The target was a DUF4468 domain-containing protein from Flavobacterium.

Target sequence: MKRILISALLILSLCGYGQRLNVLPKDENGKVHFTKIIESNNLSQEQTYNKSKLFFINNFNSVKDVIELDDKENRTIIGKGHTILNIQKGKYTTPVPLSFFIKIESKNNKCKVDIYNLIYNNGTFAETFFSEYNEARYINANVKNKLIMESYRDQTLEKIAFIESKIKEELNKN

Starting binder: SSLAEAFRFFFKELLEYAKEKKFTKEEAEKAFKKNFKAMNSMINLTPEQKKVIEELKKEYEKYIEKL

Backbone model:
């Protein structure tokens, strides 16, 4: 009895990332906000900026529908993008639109990437942002709802990592 | 693909709604521009999915021309 309980607690502890919704990083206002420094290895600020523009050109169907700001003086681009999450709901998966902003600030040898203002299902669902409210909902949810909320978290993290990888890929092209 | 089917479904729903409510040309242009902006801002679309967007754009153009 005690050994089984202790082992279960240790397993849950080791899976801490998988057991918490509050693994999504937040800004000073408690809003979900991803930040990453991506190295552009021996590229000037201007070269890094040009590569960041190519990221938008190469990864979206229409760059003019994506770009919200192209500040050439500060070598900063902001775009609004969309992706589809595949949310597990029991036997089936449901496609859920996710919109987000991507801000790329270019410097010598690196850029700062911010991904923020996440909106799920065009804002028709209650949960537009993950915050302390979302963690409280998760703690008190039944098993079915916990799995759905975990699917939102995991799919969000996967898509953010995918976006970051595509930016890094563009920066590393010859 | 399921995303291409979703594009067709949402476009058809918007078109039926616009016809039912008798949208003006200005109202239709605003609503469909928002719809196409969302589709065109999807990251990493396949060639098949891009082709569907172009087909829907042509269908939209036929509709708007009659308003």
């Amino acid at each position: 009895m005690k050994r089984i309980l202790i082992s279960a607690l240790l397993i849950l502890s080791l899976c801490g990332y998988g057991q918490r919704l509050n693994v999504l990083p937040k800004d000073e206002n408690g809003k979900v906000h991803f930040t990453k420094i991506i190295e552009s290895n021996n590229l000037s600020q201007e070269q890094t900026y040009n590569k960041s523009k190519l990221f938008f050109i190469n990864n979206f169907n229409s760059v003019k529908d994506v770009i919200e700001l192209d500040d050439k003086e500060n070598r900063t681009i902001i775009g609004k993008g969309h992706t589809i999450l595949n949310i597990q709901k029991g036997k089936y998966t449901t496609p859920v639109p996710l919109s987000f902003f991507i801000k790329i600030e270019s410097k010598n040898n690196k850029c700062k990437v911010d991904i923020y203002n996440l909106i799920y299902n065009n804002g028709t669902f209650a949960e537009t942002f993950f915050s302390e409210y979302n963690e409280a909902r998760y703690i008190n949810a039944n098993v079915k709802n916990k799995l759905i909320m975990e699917s939102y978290r995991d799919q969000t993290l996967e898509k953010i990592a995918f976006i970051e990888s595509k930016i890094k890929e563009e920066l590393n092209k010859n | 693909s399921s995303l291409a089917e979703a594009f067709r479904f949402f476009f058809k729903e918007l078109l039926e709604y616009a016809k039912e409510k008798k949208f003006t040309k200005e109202e239709a242009e605003k609503a469909f521009k928002k719809n196409f902006k969302a589709m065109n801002s999807m990251i990493n679309l396949t060639p098949e999915q891009k082709k569907v967007i172009e087909e829907l754009k042509k269908e939209y153009e036929k509709y708007i021309e009659k308003l």

The effect of each edit was inferred from predicted structures, so contacts and outcomes alike were computed rather than measured.

## Step 1: Position 42

M42->V edited the loop after the binder's second helix, where methionine lay against H82, T83 and I84 of a target strand. Modelling suggested better binding, and the variant became the template. Valine touched only target H82. A compact, branched side chain may have steadied the loop better than flexible methionine.

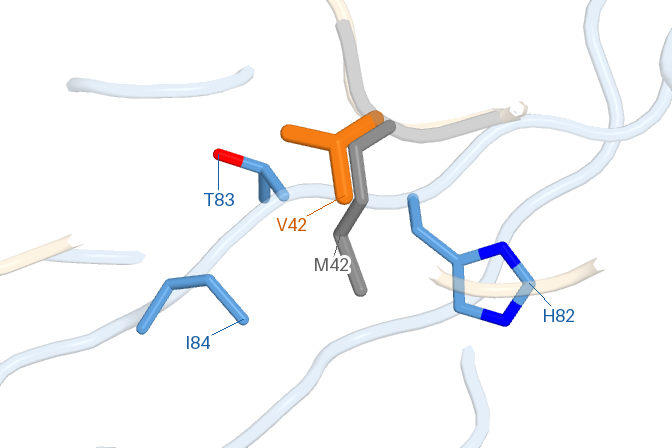
M42->V beside target H82, T83 and I84, with the old side chain gray, the new one orange and target residues blue. In every panel, a dashed line is a polar contact in that particular model; the discussion ignores those that don't recur across predictions.

## Step 2: Positions 34, 42 and 43

In K34->R + V42->T + I43->V, the lysine had no lasting contact and V42 touched target H82. I43 lay among target F55, N59, F60, F162 and I163, its backbone hydrogen-bonded to H82. The edits reduced predicted binding and were discarded. No reliable placement emerged; a more polar, less well-filled loop was a possible cause.

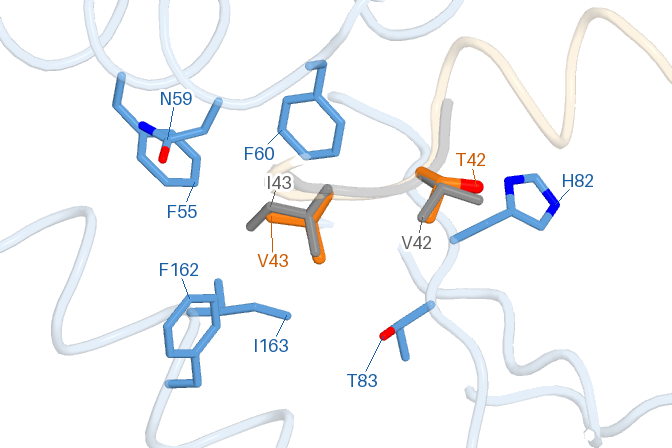
V42->T and I43->V with target F55, F60, H82, F162 and I163.

## Step 3: Positions 13 and 14

E13->K + L14->F altered the binder's first helix, where E13 grazed target T124 and L14 rested on F125. With these edits, the binder roughly matched the template in predicted binding and was not retained. Neither new residue held a contact, and I38's predecessor, A38, left target H82, so these contacts seemed dispensable.

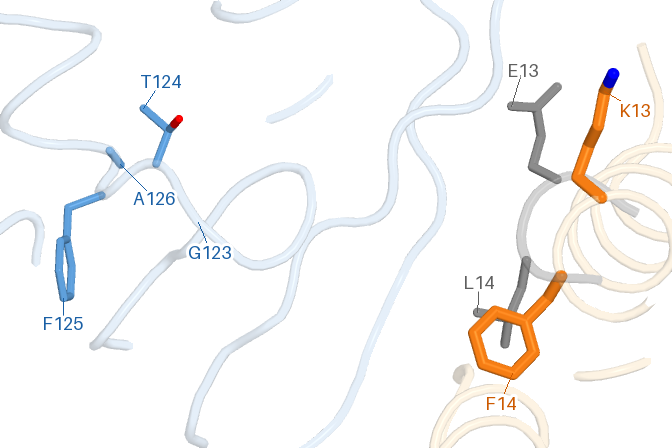
E13->K and L14->F near target T124 and F125.

## Step 4: Positions 6, 13 and 41

A6->I + E13->M + S41->P replaced residues that touched target P95, T124 (faintly) and H82, respectively. S41, in the second helix, bonded to H82 through its backbone and by a further hydrogen bond. Modelling suggested far poorer binding, and the template stood. The complex could not be placed with confidence. Proline, lacking both an amide hydrogen and a hydroxyl, was a plausible but unisolated cause.

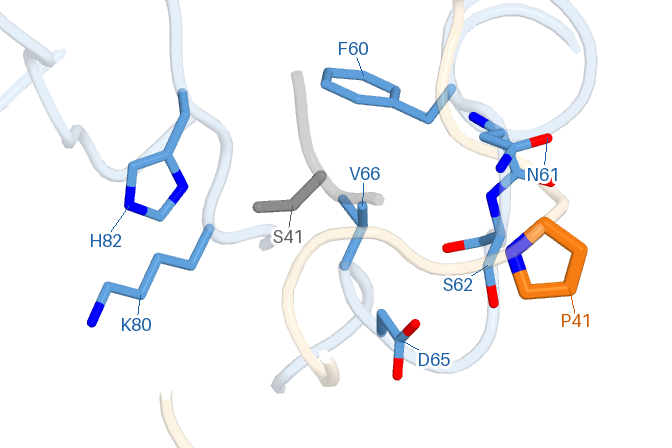
S41->P, laid onto the earlier design's pose, near target D65, V66, K80 and H82.

## Step 5: Positions 1 and 38

S1->M + A38->I changed the binder's unengaged first residue and a second-helix alanine touching target H82. The pair boosted predicted binding and was carried forward. M1 lay on target P95 and made a backbone hydrogen bond to N86, while I38 stayed against H82. Either could have helped by burying more nonpolar surface.

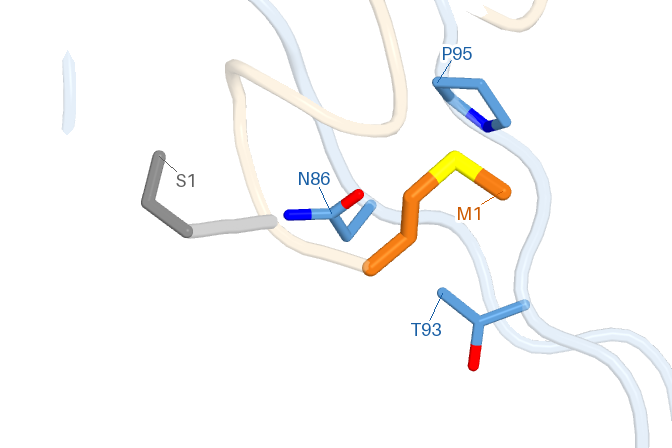
S1->M, with the old binder laid onto the new pose, beside target N86, T93 and P95.

## Step 6: Positions 9, 17 and 44

F9->E + Y17->M + N44->W removed first-helix rings from target P95 and F125, and a loop asparagine that touched F162 and paired its backbone with N59. The resulting binder was predicted to be level with the template, which remained. W44 kept the pairing and reached target F162, I163 and K166. E9 and M17 were unengaged, and binder A6 and F10 left P95, so gains and losses may have cancelled.

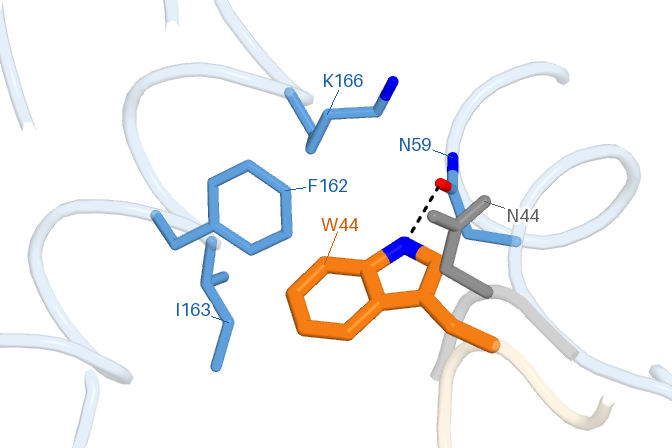
N44->W with target N59, F162, I163 and K166.

## Step 7: Positions 10, 14 and 44

F10->Y + L14->P + N44->M involved a first-helix ring on target P95 and P97, the leucine on F125, and the asparagine beside N59 and F162. Modelling suggested essentially unchanged binding, and the edits were dropped. Y10 covered both prolines, P14 made no lasting contact, and M44 kept only the backbone bond to target N59. The side chains at 14 and 44 apparently mattered little.

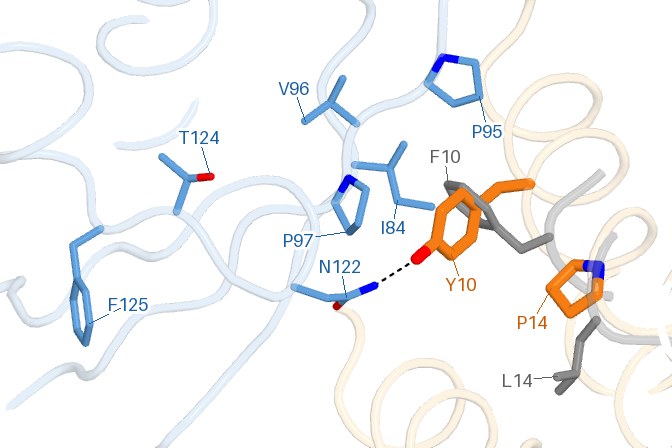
F10->Y and L14->P near target P95, P97, T124 and F125.

## Step 8: Position 10

F10->L alone replaced the ring resting on target P95 and P97. The edit greatly boosted predicted binding and entered the template. Leucine touched the same prolines, so the contacts did not explain the gain. Its smaller, still hydrophobic side chain perhaps fitted this strand more closely than a rigid ring.

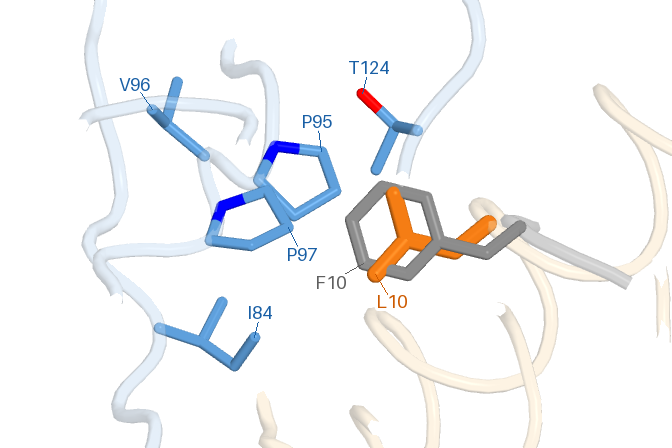
F10->L against target P95 and P97.

## Step 9: Positions 37 and 50

K37->R + K50->A changed lysines in the second and third helices, which touched target D65 and N61, respectively. With both in place, the binder about equalled the template in the prediction and was set aside. R37 formed a salt bridge with target E68, A50 only brushed N61, and binder I43 left F162. The new charge pair brought no evident net benefit.

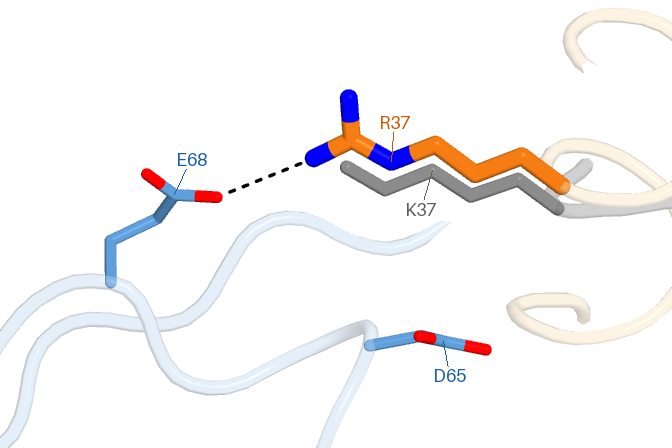
R37 from the edit K37->R, with the old lysine and target D65 and E68.

## Step 10: Position 6

A6->Q lengthened a first-helix residue lying against target P95. Modelling suggested poorer binding, so alanine stayed. Glutamine kept that contact, reached target I84 and hydrogen-bonded to N86. Added contacts were thus no guarantee of improvement; confining a long polar side chain here may have cost more than it returned.

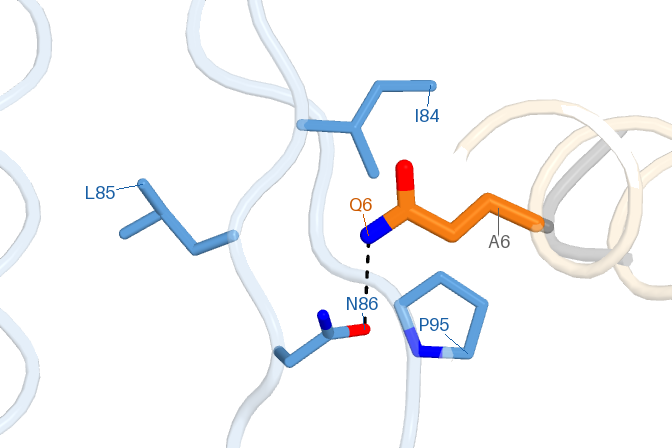
A6->Q near target I84, N86 and P95.

## Step 11: Position 42

V42->I enlarged the loop valine, which by now touched target H82 and I84. The edit left predicted binding much as it was and was not adopted. Isoleucine kept both partners. Binder A6 and F7 gained target I84, but I43 lost its backbone bond to H82, suggesting an even trade.

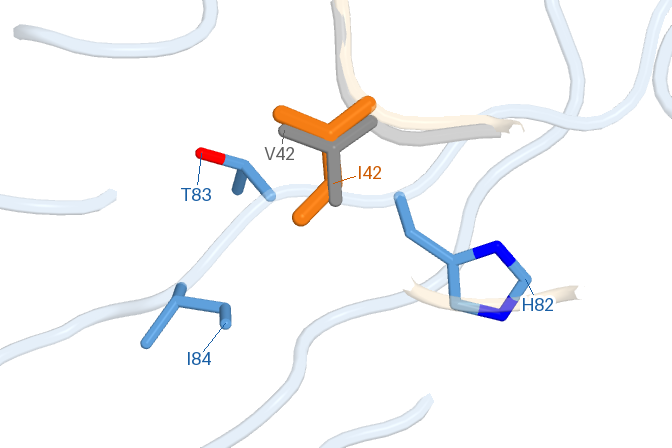
V42->I beside target H82, T83 and I84.

## Step 12: Positions 10 and 13

L10->A + E13->Q changed the leucine on target P95 and P97 and a glutamate then touching F125. With these edits, the binder fell far below the template in predicted binding and was rejected. Neither new residue engaged the target, and binder M1, F9 and Y17 lost contacts with N86, P95 and F125. Since position 13 had tolerated lysine, truncating L10 seemed the likelier cause.

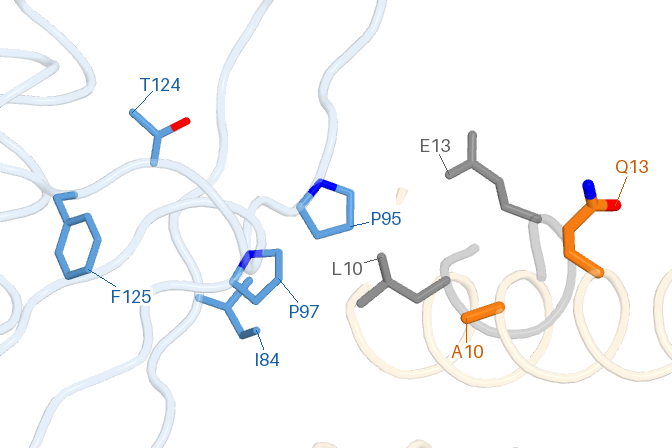
L10->A and E13->Q near target P95, P97, T124 and F125.

## Step 13: Position 43

I43->F edited the loop residue lodged among target F55, N59, F60, F162 and I163. Modelling suggested little change in binding, and isoleucine was kept. Phenylalanine preserved those contacts and the backbone bond to target H82, and reached K166, while binder V42 left H82 and Y17 left F125. This largely hydrophobic pocket appeared to accept a ring without rewarding it.

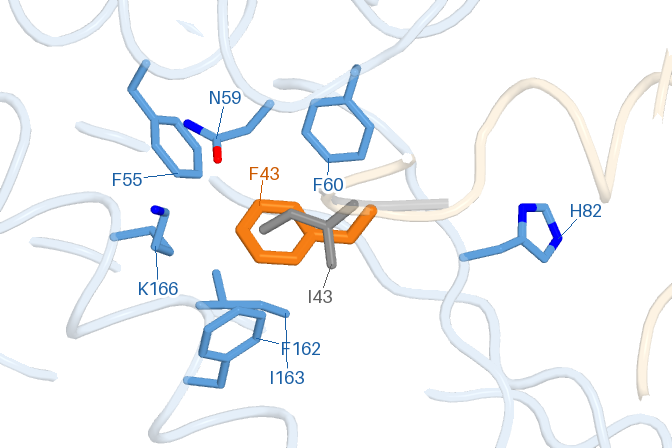
I43->F among target F55, F60, F162, I163 and K166.

## Step 14: Positions 3, 10 and 41

L3->W + L10->D + S41->A replaced leucines on target I84 and on P95 and P97, and the serine bonded to H82. Together they sharply reduced predicted binding and were abandoned. W3 touched target T83 and I84, A41 kept only the backbone bond, and D10 disengaged, with binder A6 and F9 also leaving P95. A charge facing the prolines and the missing hydroxyl could both have contributed.

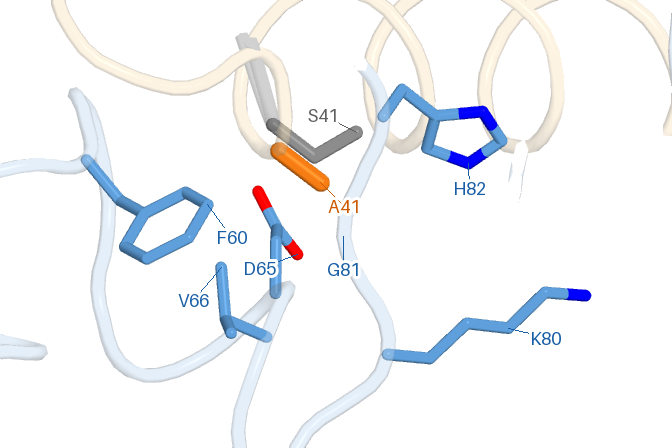
S41->A near target D65, V66, K80 and H82.

## Step 15: Positions 22, 44 and 49

K22->G + N44->G + Q49->D combined a loop lysine and a third-helix glutamine, neither engaging the target, with the asparagine beside target N59 and F162. The edited binder was predicted to outperform the template and replaced it. G44 kept just the backbone bond to N59, and G22 and D49 remained unengaged. The contacts left the gain unexplained, although glycine may have eased the loop's geometry.

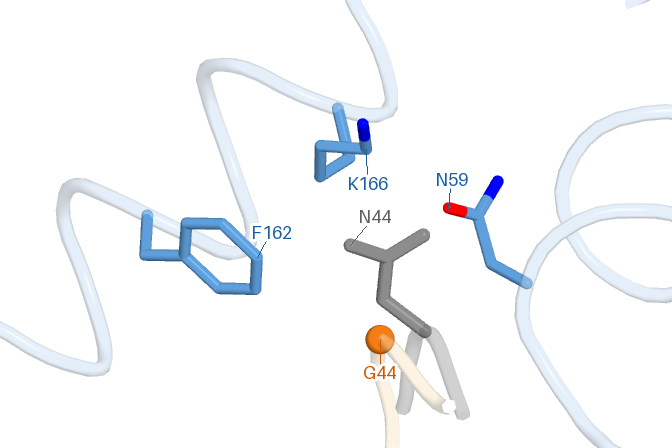
N44->G near target N59, F162 and K166.

## Step 16: Positions 3 and 41

L3->A + S41->T changed the first-helix leucine on target I84 and the serine bonded to H82. Modelling suggested better binding, and both edits were carried forward. A3 lost its contact, and binder L45 left target N61. T41 kept the bonds to H82 and also touched target D65 and V66. Its added methyl group plausibly filled space there, though the edits were not tested separately.

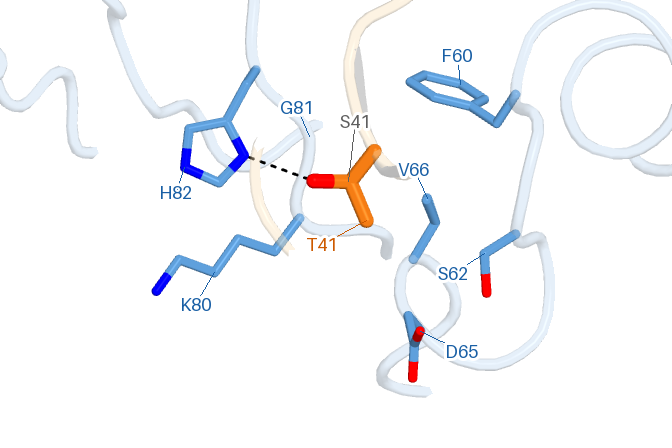
S41->T with target D65, V66 and H82.

## Step 17: Positions 6, 38 and 42

A6->W + I38->L + V42->Q altered residues touching target P95, H82, and H82 with I84, respectively. The combination greatly reduced predicted binding, leaving the template unchanged. Each new residue kept its partners and W6 added target I84, but binder F9 and L10 left P95 and M1 left T93. Bulky tryptophan may have pushed the first helix away, though the other edits could have shared responsibility.

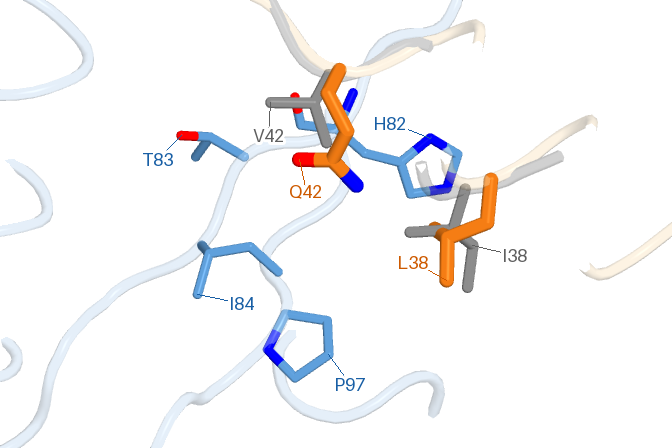
I38->L and V42->Q near target H82, T83 and I84.

## The final design and the target's preferences

The best design came from step 16. Its interface was modelled with confidence, and it was predicted to bind far better than the start.

Final binder: MSAAEAFRFLFKELLEYAKEKGFTKEEAEKAFKKNFKIMNTVIGLTPEDKKVIEELKKEYEKYIEKL

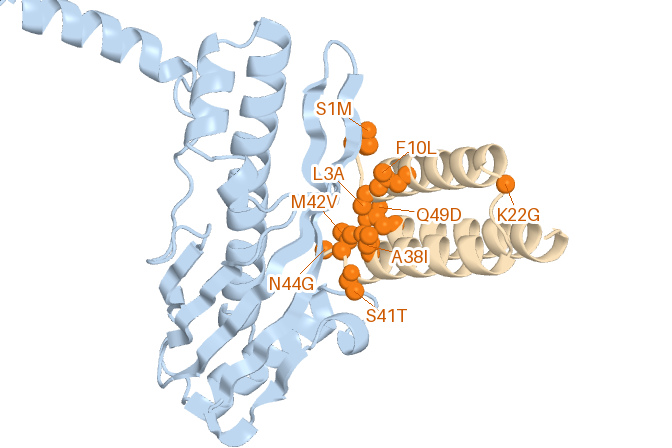
The whole final complex, with the target pale blue, the binder pale orange and side chains that differ from the start as orange spheres.

The predictions favored a binder holding two regions of the target. In one, binder residues 40 to 44 made backbone hydrogen bonds with target N59, N61, S62 and H82. Position 41 suited a small hydroxyl-bearing residue, with threonine in the best design. Position 42 suited valine or isoleucine, and position 43 isoleucine or phenylalanine in the pocket of target F55, F60, F162 and I163. Glycine sufficed at 44, while binder I38 lay on target H82, and K37 and K50 flanked the region at D65 and N61.

In the other region, binder M1, A6, F9 and L10 covered target P95, with L10 extending to P97. Leucine over phenylalanine at position 10 was the clearest predicted gain from a single edit, and position 6 fared best when kept small.

The predictions argued against glutamine at binder position 6. Less certainly, because these edits came in combinations, they also disfavored bulky residues at 6, alanine or aspartate at 10, proline or alanine at 41, and polar residues at 42. Extra contacts with target E68 or K166 brought no net predicted gain.